# Fitting a helical minibinder to the strands of a GIN domain

How does a helical binder grip β-strands where valine, isoleucine and threonine are interspersed with glycine? The branched side chains offer nonpolar surface, while the glycines leave backbone exposed, so a partner has to cover both without stranding polar groups. That is the problem at this site on a putative auto-transporter adhesin head GIN domain-containing protein from Flavobacteriaceae. Nothing here was measured: the structures and all effects on binding are a model's predictions.

Target sequence: MKKYIGFALLGILLISCNTINKKEIRELEEFYKVNLVGNIELHLIKGSKHSIEVMSKNFSDNSNLRTEVRNGELYISNKKECGFCKNPKYIIYLNHSGISNLILTGTISLSSDDKINQKDLVISGVGVISGNLKVSVNNLKFDFNGISNLTVSGYADTSNLKINGIGIINTANLETNRNKKVSEGISLIYK

Starting binder, 88 residues: MKRRISPEELFKRIVKRQYERFKRRGLQNSASFKLFKALYYLFNGDDDGFKDARGGITPEMLEEFLQSKDLKDFAQDFFKALERSERQ

Predicted complex (target, then binder):
Amino acid sequence: MKKYIGFALLGILLISCNTINKKEIRELEEFYKVNLVGNIELHLIKGSKHSIEVMSKNFSDNSNLRTEVRNGELYISNKKECGFCKNPKYIIYLNHSGISNLILTGTISLSSDDKINQKDLVISGVGVISGNLKVSVNNLKFDFNGISNLTVSGYADTSNLKINGIGIINTANLETNRNKKVSEGISLIYK
Amino acid sequence: MKRRISPEELFKRIVKRQYERFKRRGLQNSASFKLFKALYYLFNGDDDGFKDARGGITPEMLEEFLQSKDLKDFAQDFFKALERSERQ
Repeated sequence: MKKYIGFALLGILLISCNTINKKEIRELEEFYKVNLVGNIELHLIKGSKHSIEVMSKNFSDNSNLRTEVRNGELYISNKKECGFCKNPKYIIYLNHSGISNLILTGTISLSSDDKINQKDLVISGVGVISGNLKVSVNNLKFDFNGISNLTVSGYADTSNLKINGIGIINTANLETNRNKKVSEGISLIYK
Repeated sequence: MKRRISPEELFKRIVKRQYERFKRRGLQNSASFKLFKALYYLFNGDDDGFKDARGGITPEMLEEFLQSKDLKDFAQDFFKALERSERQ
């Protein structure tokens, strides 16, 4: 009896020590543009479906992340409603069939381990962006105001990379025929 | 309210706050101060100030800043300001 009580208490303690990540899957209308505002780790998954998997950290409620599709544009934003956590952060796995525009505002960690295969890809916004992008596009445009720390790999026939601020864009593994690099500020764009 | 502050203006304000904070605390030799100072002059259109500030920044300082706690704290402050602005 005492040994079983000890095991039950240990089990309870293990459960209470785990970070609880609540998963939520939302079906979305078709979109080709994404407008993201928040403190978000964004993972882009290419497929045939339009859906979003939301995981909250720091005991945030998934309902505090708003998603809405209007006129082919997916809007994602953080709400403020978290009474027990500081600086809520969401991990998002976004299933898309093709994205031509990413408008990113806030603190964004970006990952596209699945190659983004598009005619044109435009990434723009304001804030602090980090992560990696794998692309296979005709035209790549990056136009970001603030602080960037990105790795871009794959193929772009034409690449136009503009940093208005401070940052690093590592393109050592990006094959391109025509590359236009514009730095307005303090930046390193590695080839 | 009609007077919503743009994300660009909010970013500029947080940069100014960090520049002034580091200056008051005597942290003028840090890589983070030098990067915030350069950003401050850049976003305020002070070309002479930016040129001087940029001249003191090395690639190693930029890489250090991009991995720093100071950048993480800045990013959190920017997000909090953005969050407050969206609720007005």

Each mutant is made from the reference, the best design so far, and compared with it.

## 1. L39M/E83Y

The modelled interface improves, and this mutant becomes the reference. In binder helix 2, M39 keeps leucine's contacts with target I147 and I166 but leaves G165, which binder F43 picks up. In helix 5, E83 only grazes target K80 and P88, whereas Y83 lies against target N78, K80 and E81 and hydrogen-bonds to the backbone of the latter two. Either the flexible methionine or the broad ring could be responsible.

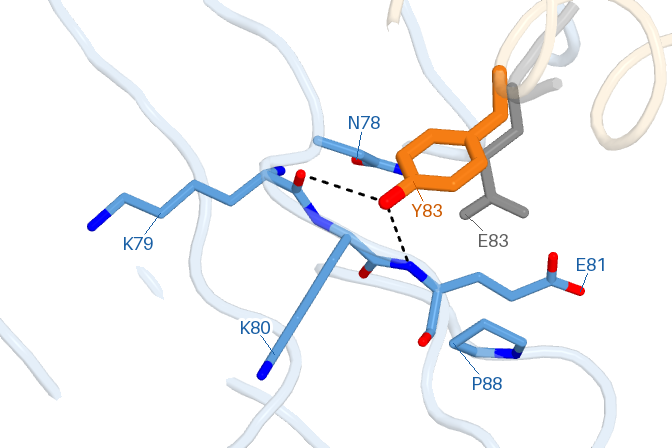
Binder E83Y near target N78, K80 and E81, with the old side chain gray, the new one orange and target residues blue. The close-ups each come from a single predicted structure, whose polar contacts are dashed; the text goes by what most predictions agree on, which may be fewer bonds.

## 2. K80E/Y83A

Predicted binding is essentially unchanged, and the reference stays. Binder position 80 has no persistent contact with either charge, while A83 gives up the tyrosine's packing and hydrogen bonds. Those contacts may be worth less than they look, hinting that L39M matters in the earlier gain, though K80E could mask a cost.

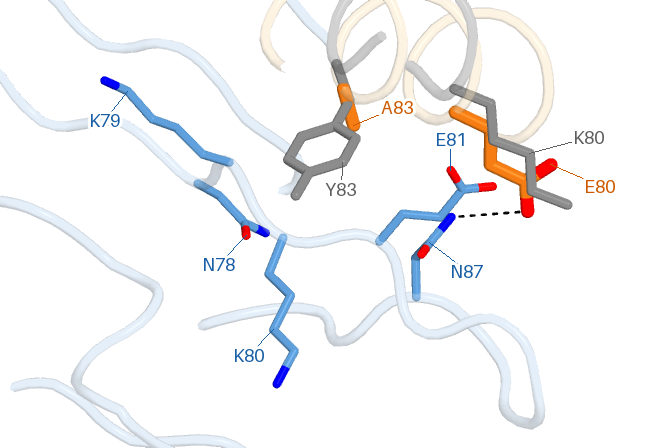
Binder Y83A and K80E beside target N78, K79, K80, E81 and N87.

## 3. R87S

This mutation is computed to be neutral and is not kept. Near the binder's C terminus, R87 has no stable partner in this reference and serine just brushes target K79, so little is exchanged.

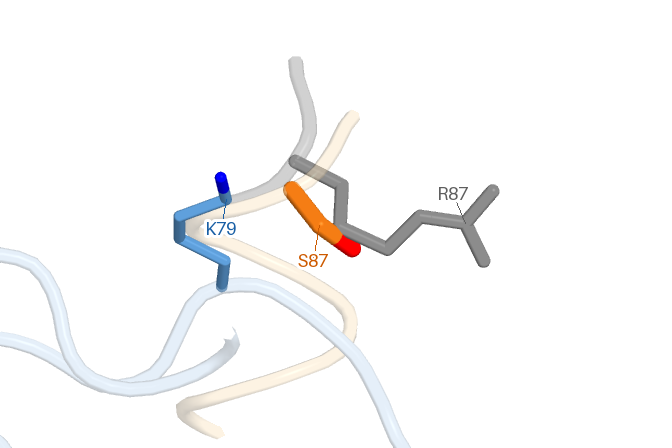
Binder R87S with target K79.

## 4. L62F/L71Y

The pair gives a predicted loss and is dropped. In helix 4, F62 trades target I166 and L188 for I147, S148 and N149. In helix 5, Y71 keeps target V128 but loses I147. Binder F65, L66 and F74 also lose their respective contacts with target I147, I168 and V128. One or both rings may be crowding their neighbors out of position.

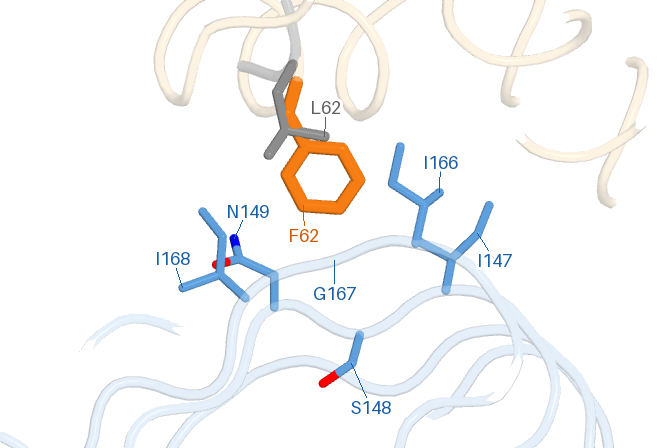
Binder L62F among target I147, N149, I166 and I168, with the old binder superposed on the new pose.

## 5. N29D

The model sees no real difference, so N29 stays. Neither the amide nor the carboxylate at this binder loop position engages the target, which probably explains why the added charge is tolerated.

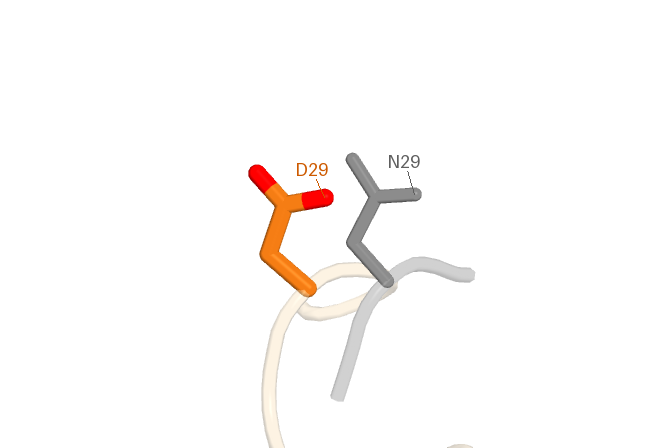
Binder N29D, with no target residue close enough to draw.

## 6. F43Y

The modelled interface holds level, and F43 is retained. The phenylalanine in helix 2 rests on target N164 and G165. Tyrosine adds a hydrogen bond to the N164 backbone but leaves G165, plausibly an even trade once the cost of taking a hydroxyl out of water is included.

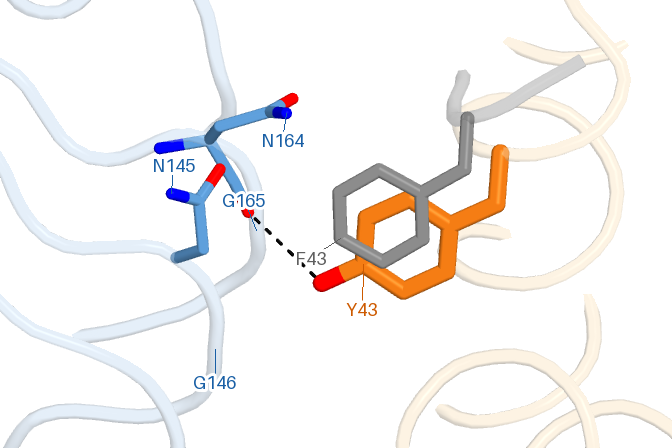
Binder F43Y near target N164 and G165.

## 7. L66M

This single mutation is computed to be favorable and joins L39M/E83Y in the reference. From helix 4, leucine touches target N149 and I168. Methionine keeps both and also reaches I147, I166 and G167. Its longer, unbranched chain likely fits between the isoleucines, where the glycine leaves room. Elsewhere, binder Y83 gains contact with target P88.

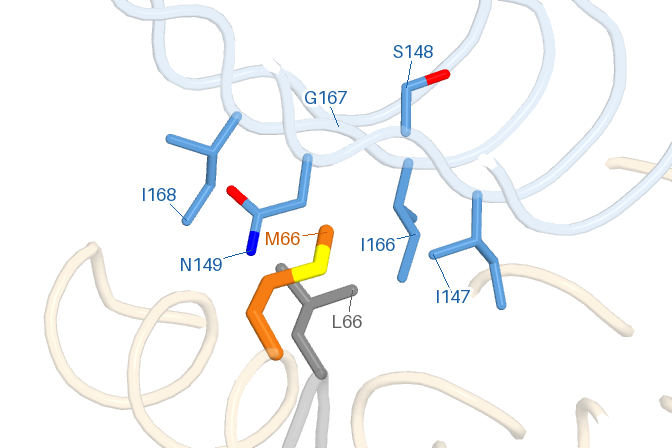
Binder L66M among target I147, N149, I166, G167 and I168.

## 8. K80T

Predicted binding stays about the same, and the mutation is left out. In the current reference, binder K80 leans on target N87, whereas threonine hydrogen-bonds to it. The two ways of meeting this polar side chain appear interchangeable.

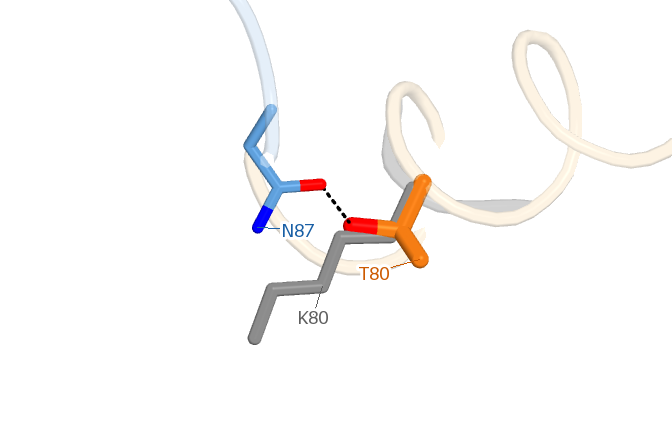
Binder K80T with target N87.

## 9. R54E

The charge reversal is computed to be neutral, leaving the reference as it is. Arginine and glutamate in helix 3 both lie against target I186, suggesting that the contact uses their aliphatic stems rather than their charged tips.

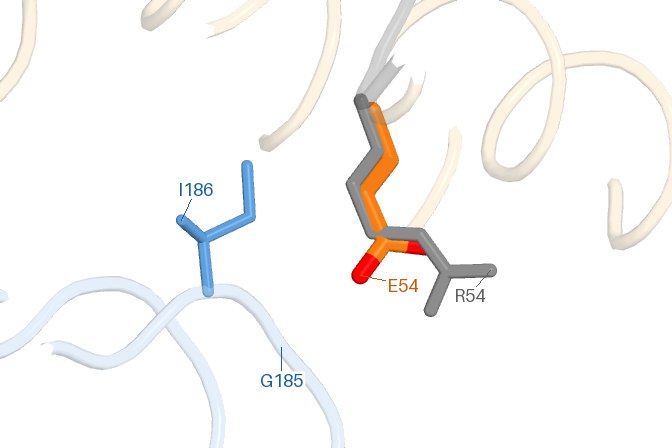
Binder R54E beside target G185 and I186.

## 10. E8D

Neither gain nor loss is predicted, so E8 remains. The shorter acid in helix 1 still touches target V126 and adds a hydrogen bond to N145. Competition from water may leave that bond with little net value.

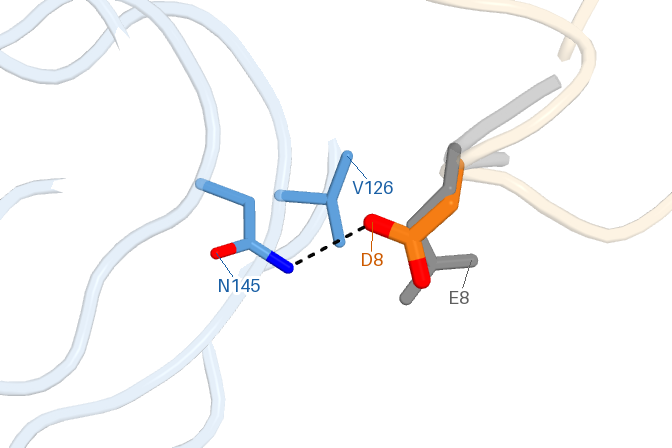
Binder E8D with target V126 and N145.

## 11. L71K

The modelled interface is about as good as before, and leucine is kept. Binder L71 sits against target I147, while lysine only skims V128 and I147. Since loosening this contact costs so little, the position probably lies at the rim, where an amine can reach solvent.

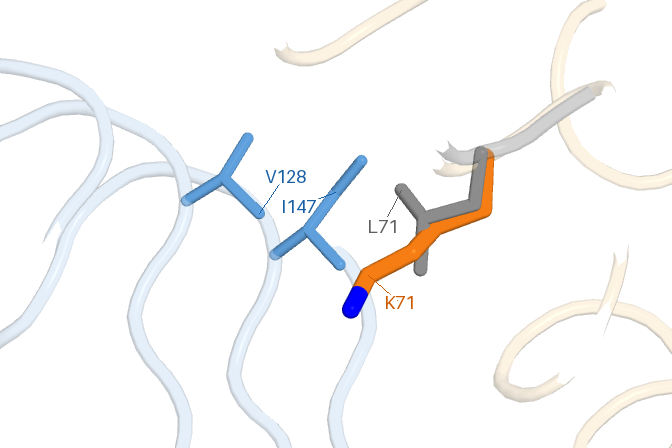
Binder L71K near target V128 and I147.

## 12. F50D/L82N

The predicted loss is large, and neither mutation is carried forward. In helix 3, F50 covers target G185 and I186, which aspartate no longer holds. In helix 5, L82 meets target V37 and T105, which asparagine scarcely reaches.

The binder shifts. Some contacts form elsewhere, but its L42 leaves target E184 and its F43 leaves target N164 and G165. Shorter polar side chains presumably remove hydrophobic support at separate parts of the site, although their shares of the damage cannot be separated.

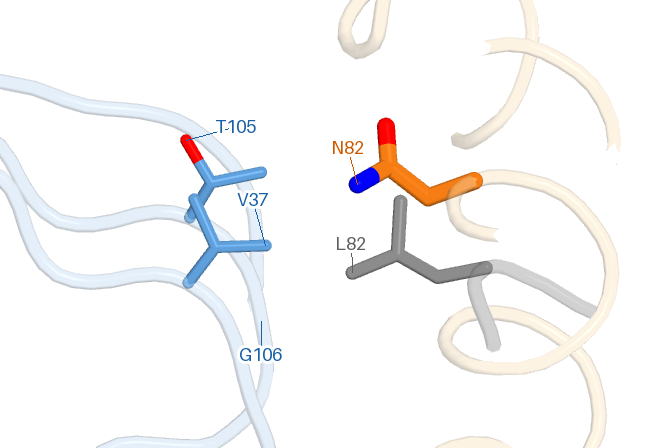
Binder L82N beside target V37, T105 and G106.

## 13. R54K

This conservative swap leaves predicted binding level and is not adopted. Lysine preserves the contact with target I186 and adds a hydrogen bond to the G185 backbone. Arginine, glutamate and lysine thus fare alike here, consistent with an aliphatic stem being sufficient.

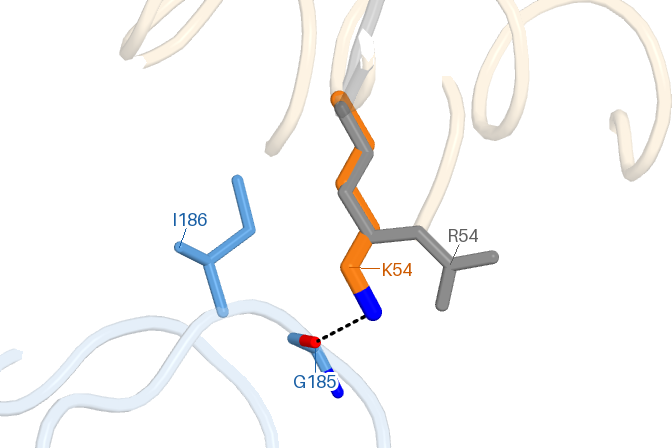
Binder R54K beside target G185 and I186.

## 14. L62A

The modelled interface deteriorates, so L62 stays. Leucine nestles against target I166 and I168, whereas alanine hardly reaches I168. Binder M66 also loses target G167, and binder K80 loses target N87. A new hydrogen bond from Y83 to the target E81 backbone does not make up the difference. Truncation probably opens a gap in the nonpolar packing and leaves M66 less well supported.

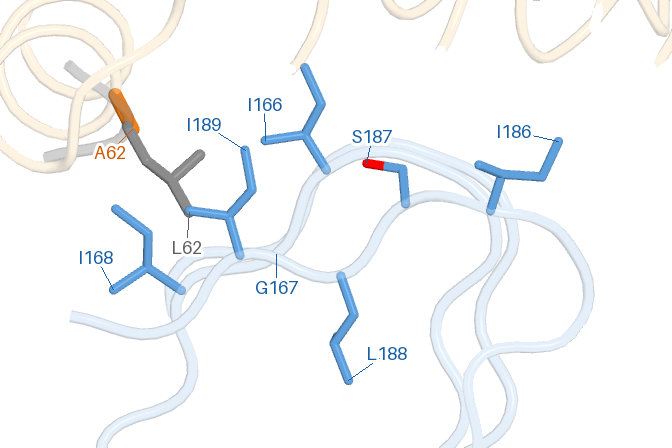
Binder L62A near target I166, G167, I168 and L188.

## 15. E8Q

Removing the charge has no appreciable computed effect, and the reference stands. Glutamine contacts target V126 just as glutamate does. Together with E8D, this suggests that neither charge nor exact length is critical here.

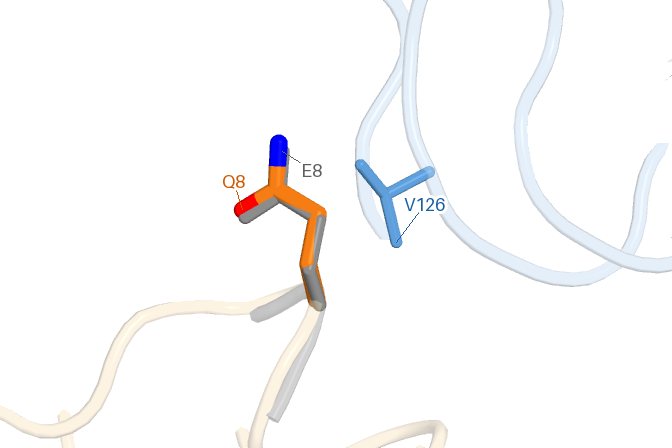
Binder E8Q with target V126.

## 16. A75L/E86Y

This mutant is computed to be strongly unfavorable and is discarded. In helix 5, A75 sits against target T107 and V128, close enough for its backbone to hydrogen-bond to T107. Leucine touches both residues but loses that bond. Binder E86 only grazes target K80, and Y86 finds no lasting partner.

The binder repositions, and despite some new contacts its L42, F43 and F50 come off target E184, G165 and I186, respectively. A likely reading is that leucine wedges the helix away from the strands, but a contribution from E86Y cannot be excluded.

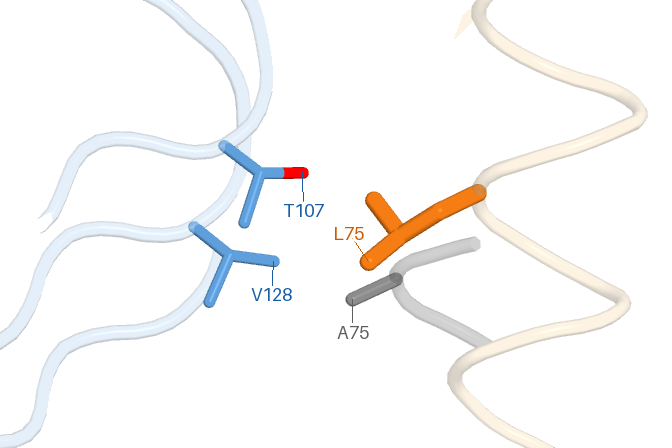
Binder A75L against target T107 and V128.

## 17. M66L/E86D

The result is a predicted loss, and the reference is retained. Back as leucine, binder position 66 holds target N149 and I168 but gives up I147, I166 and G167. D86, like glutamate, makes only glancing contact. Nearby packing also rearranges, with binder F79 and K80 leaving target N87 and binder Y83 leaving target P88. Given the gain from L66M alone, the reversion is the likelier cause.

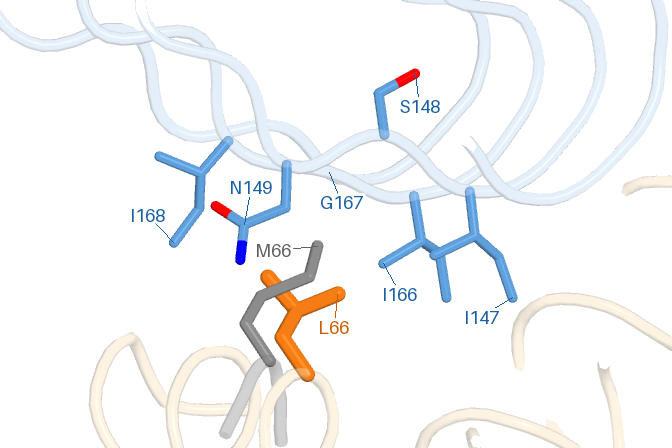
Binder M66L among target I147, N149, I166, G167 and I168.

## The resulting design

The best design is mutant 7, which carries L39M/L66M/E83Y. Its interface is modelled with confidence and improves on that of the starting binder.

Final sequence: MKRRISPEELFKRIVKRQYERFKRRGLQNSASFKLFKAMYYLFNGDDDGFKDARGGITPEMLEEFMQSKDLKDFAQDFFKALYRSERQ

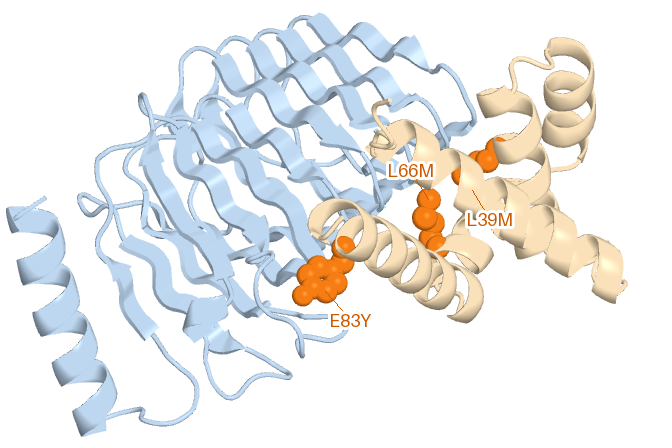
The final complex, with the target pale blue, the binder pale orange and the L39M, L66M and E83Y side chains as orange spheres.

## What this target wants from a binder

The predictions favor fitted aliphatic packing over target I147, I166 and I168. The clearest evidence is in binder helix 4, where methionine does better than leucine at 66 and leucine better than alanine at 62. Binder M39 reaches the same patch, though its benefit is seen only together with Y83. Binder F11, F65, F74, F78 and F79 supply aromatic cover but are untested.

Paired mutations argue, less directly, for keeping binder F50 over target G185 and I186, binder L82 against target V37 and T105, and a small residue at binder position 75 beside target T107. The changes to avoid are short polar replacements at 50 and 82, bulk at 75, and rings at 62 and 71 together.

Binder positions 8, 29, 54, 80 and 87 tolerate the polar substitutions tried, and 71 accepts lysine. New hydrogen bonds from 8, 43, 54 and 80 bring no predicted gain. The model instead favors filling the space between the target's isoleucines while leaving the surrounding helices seated.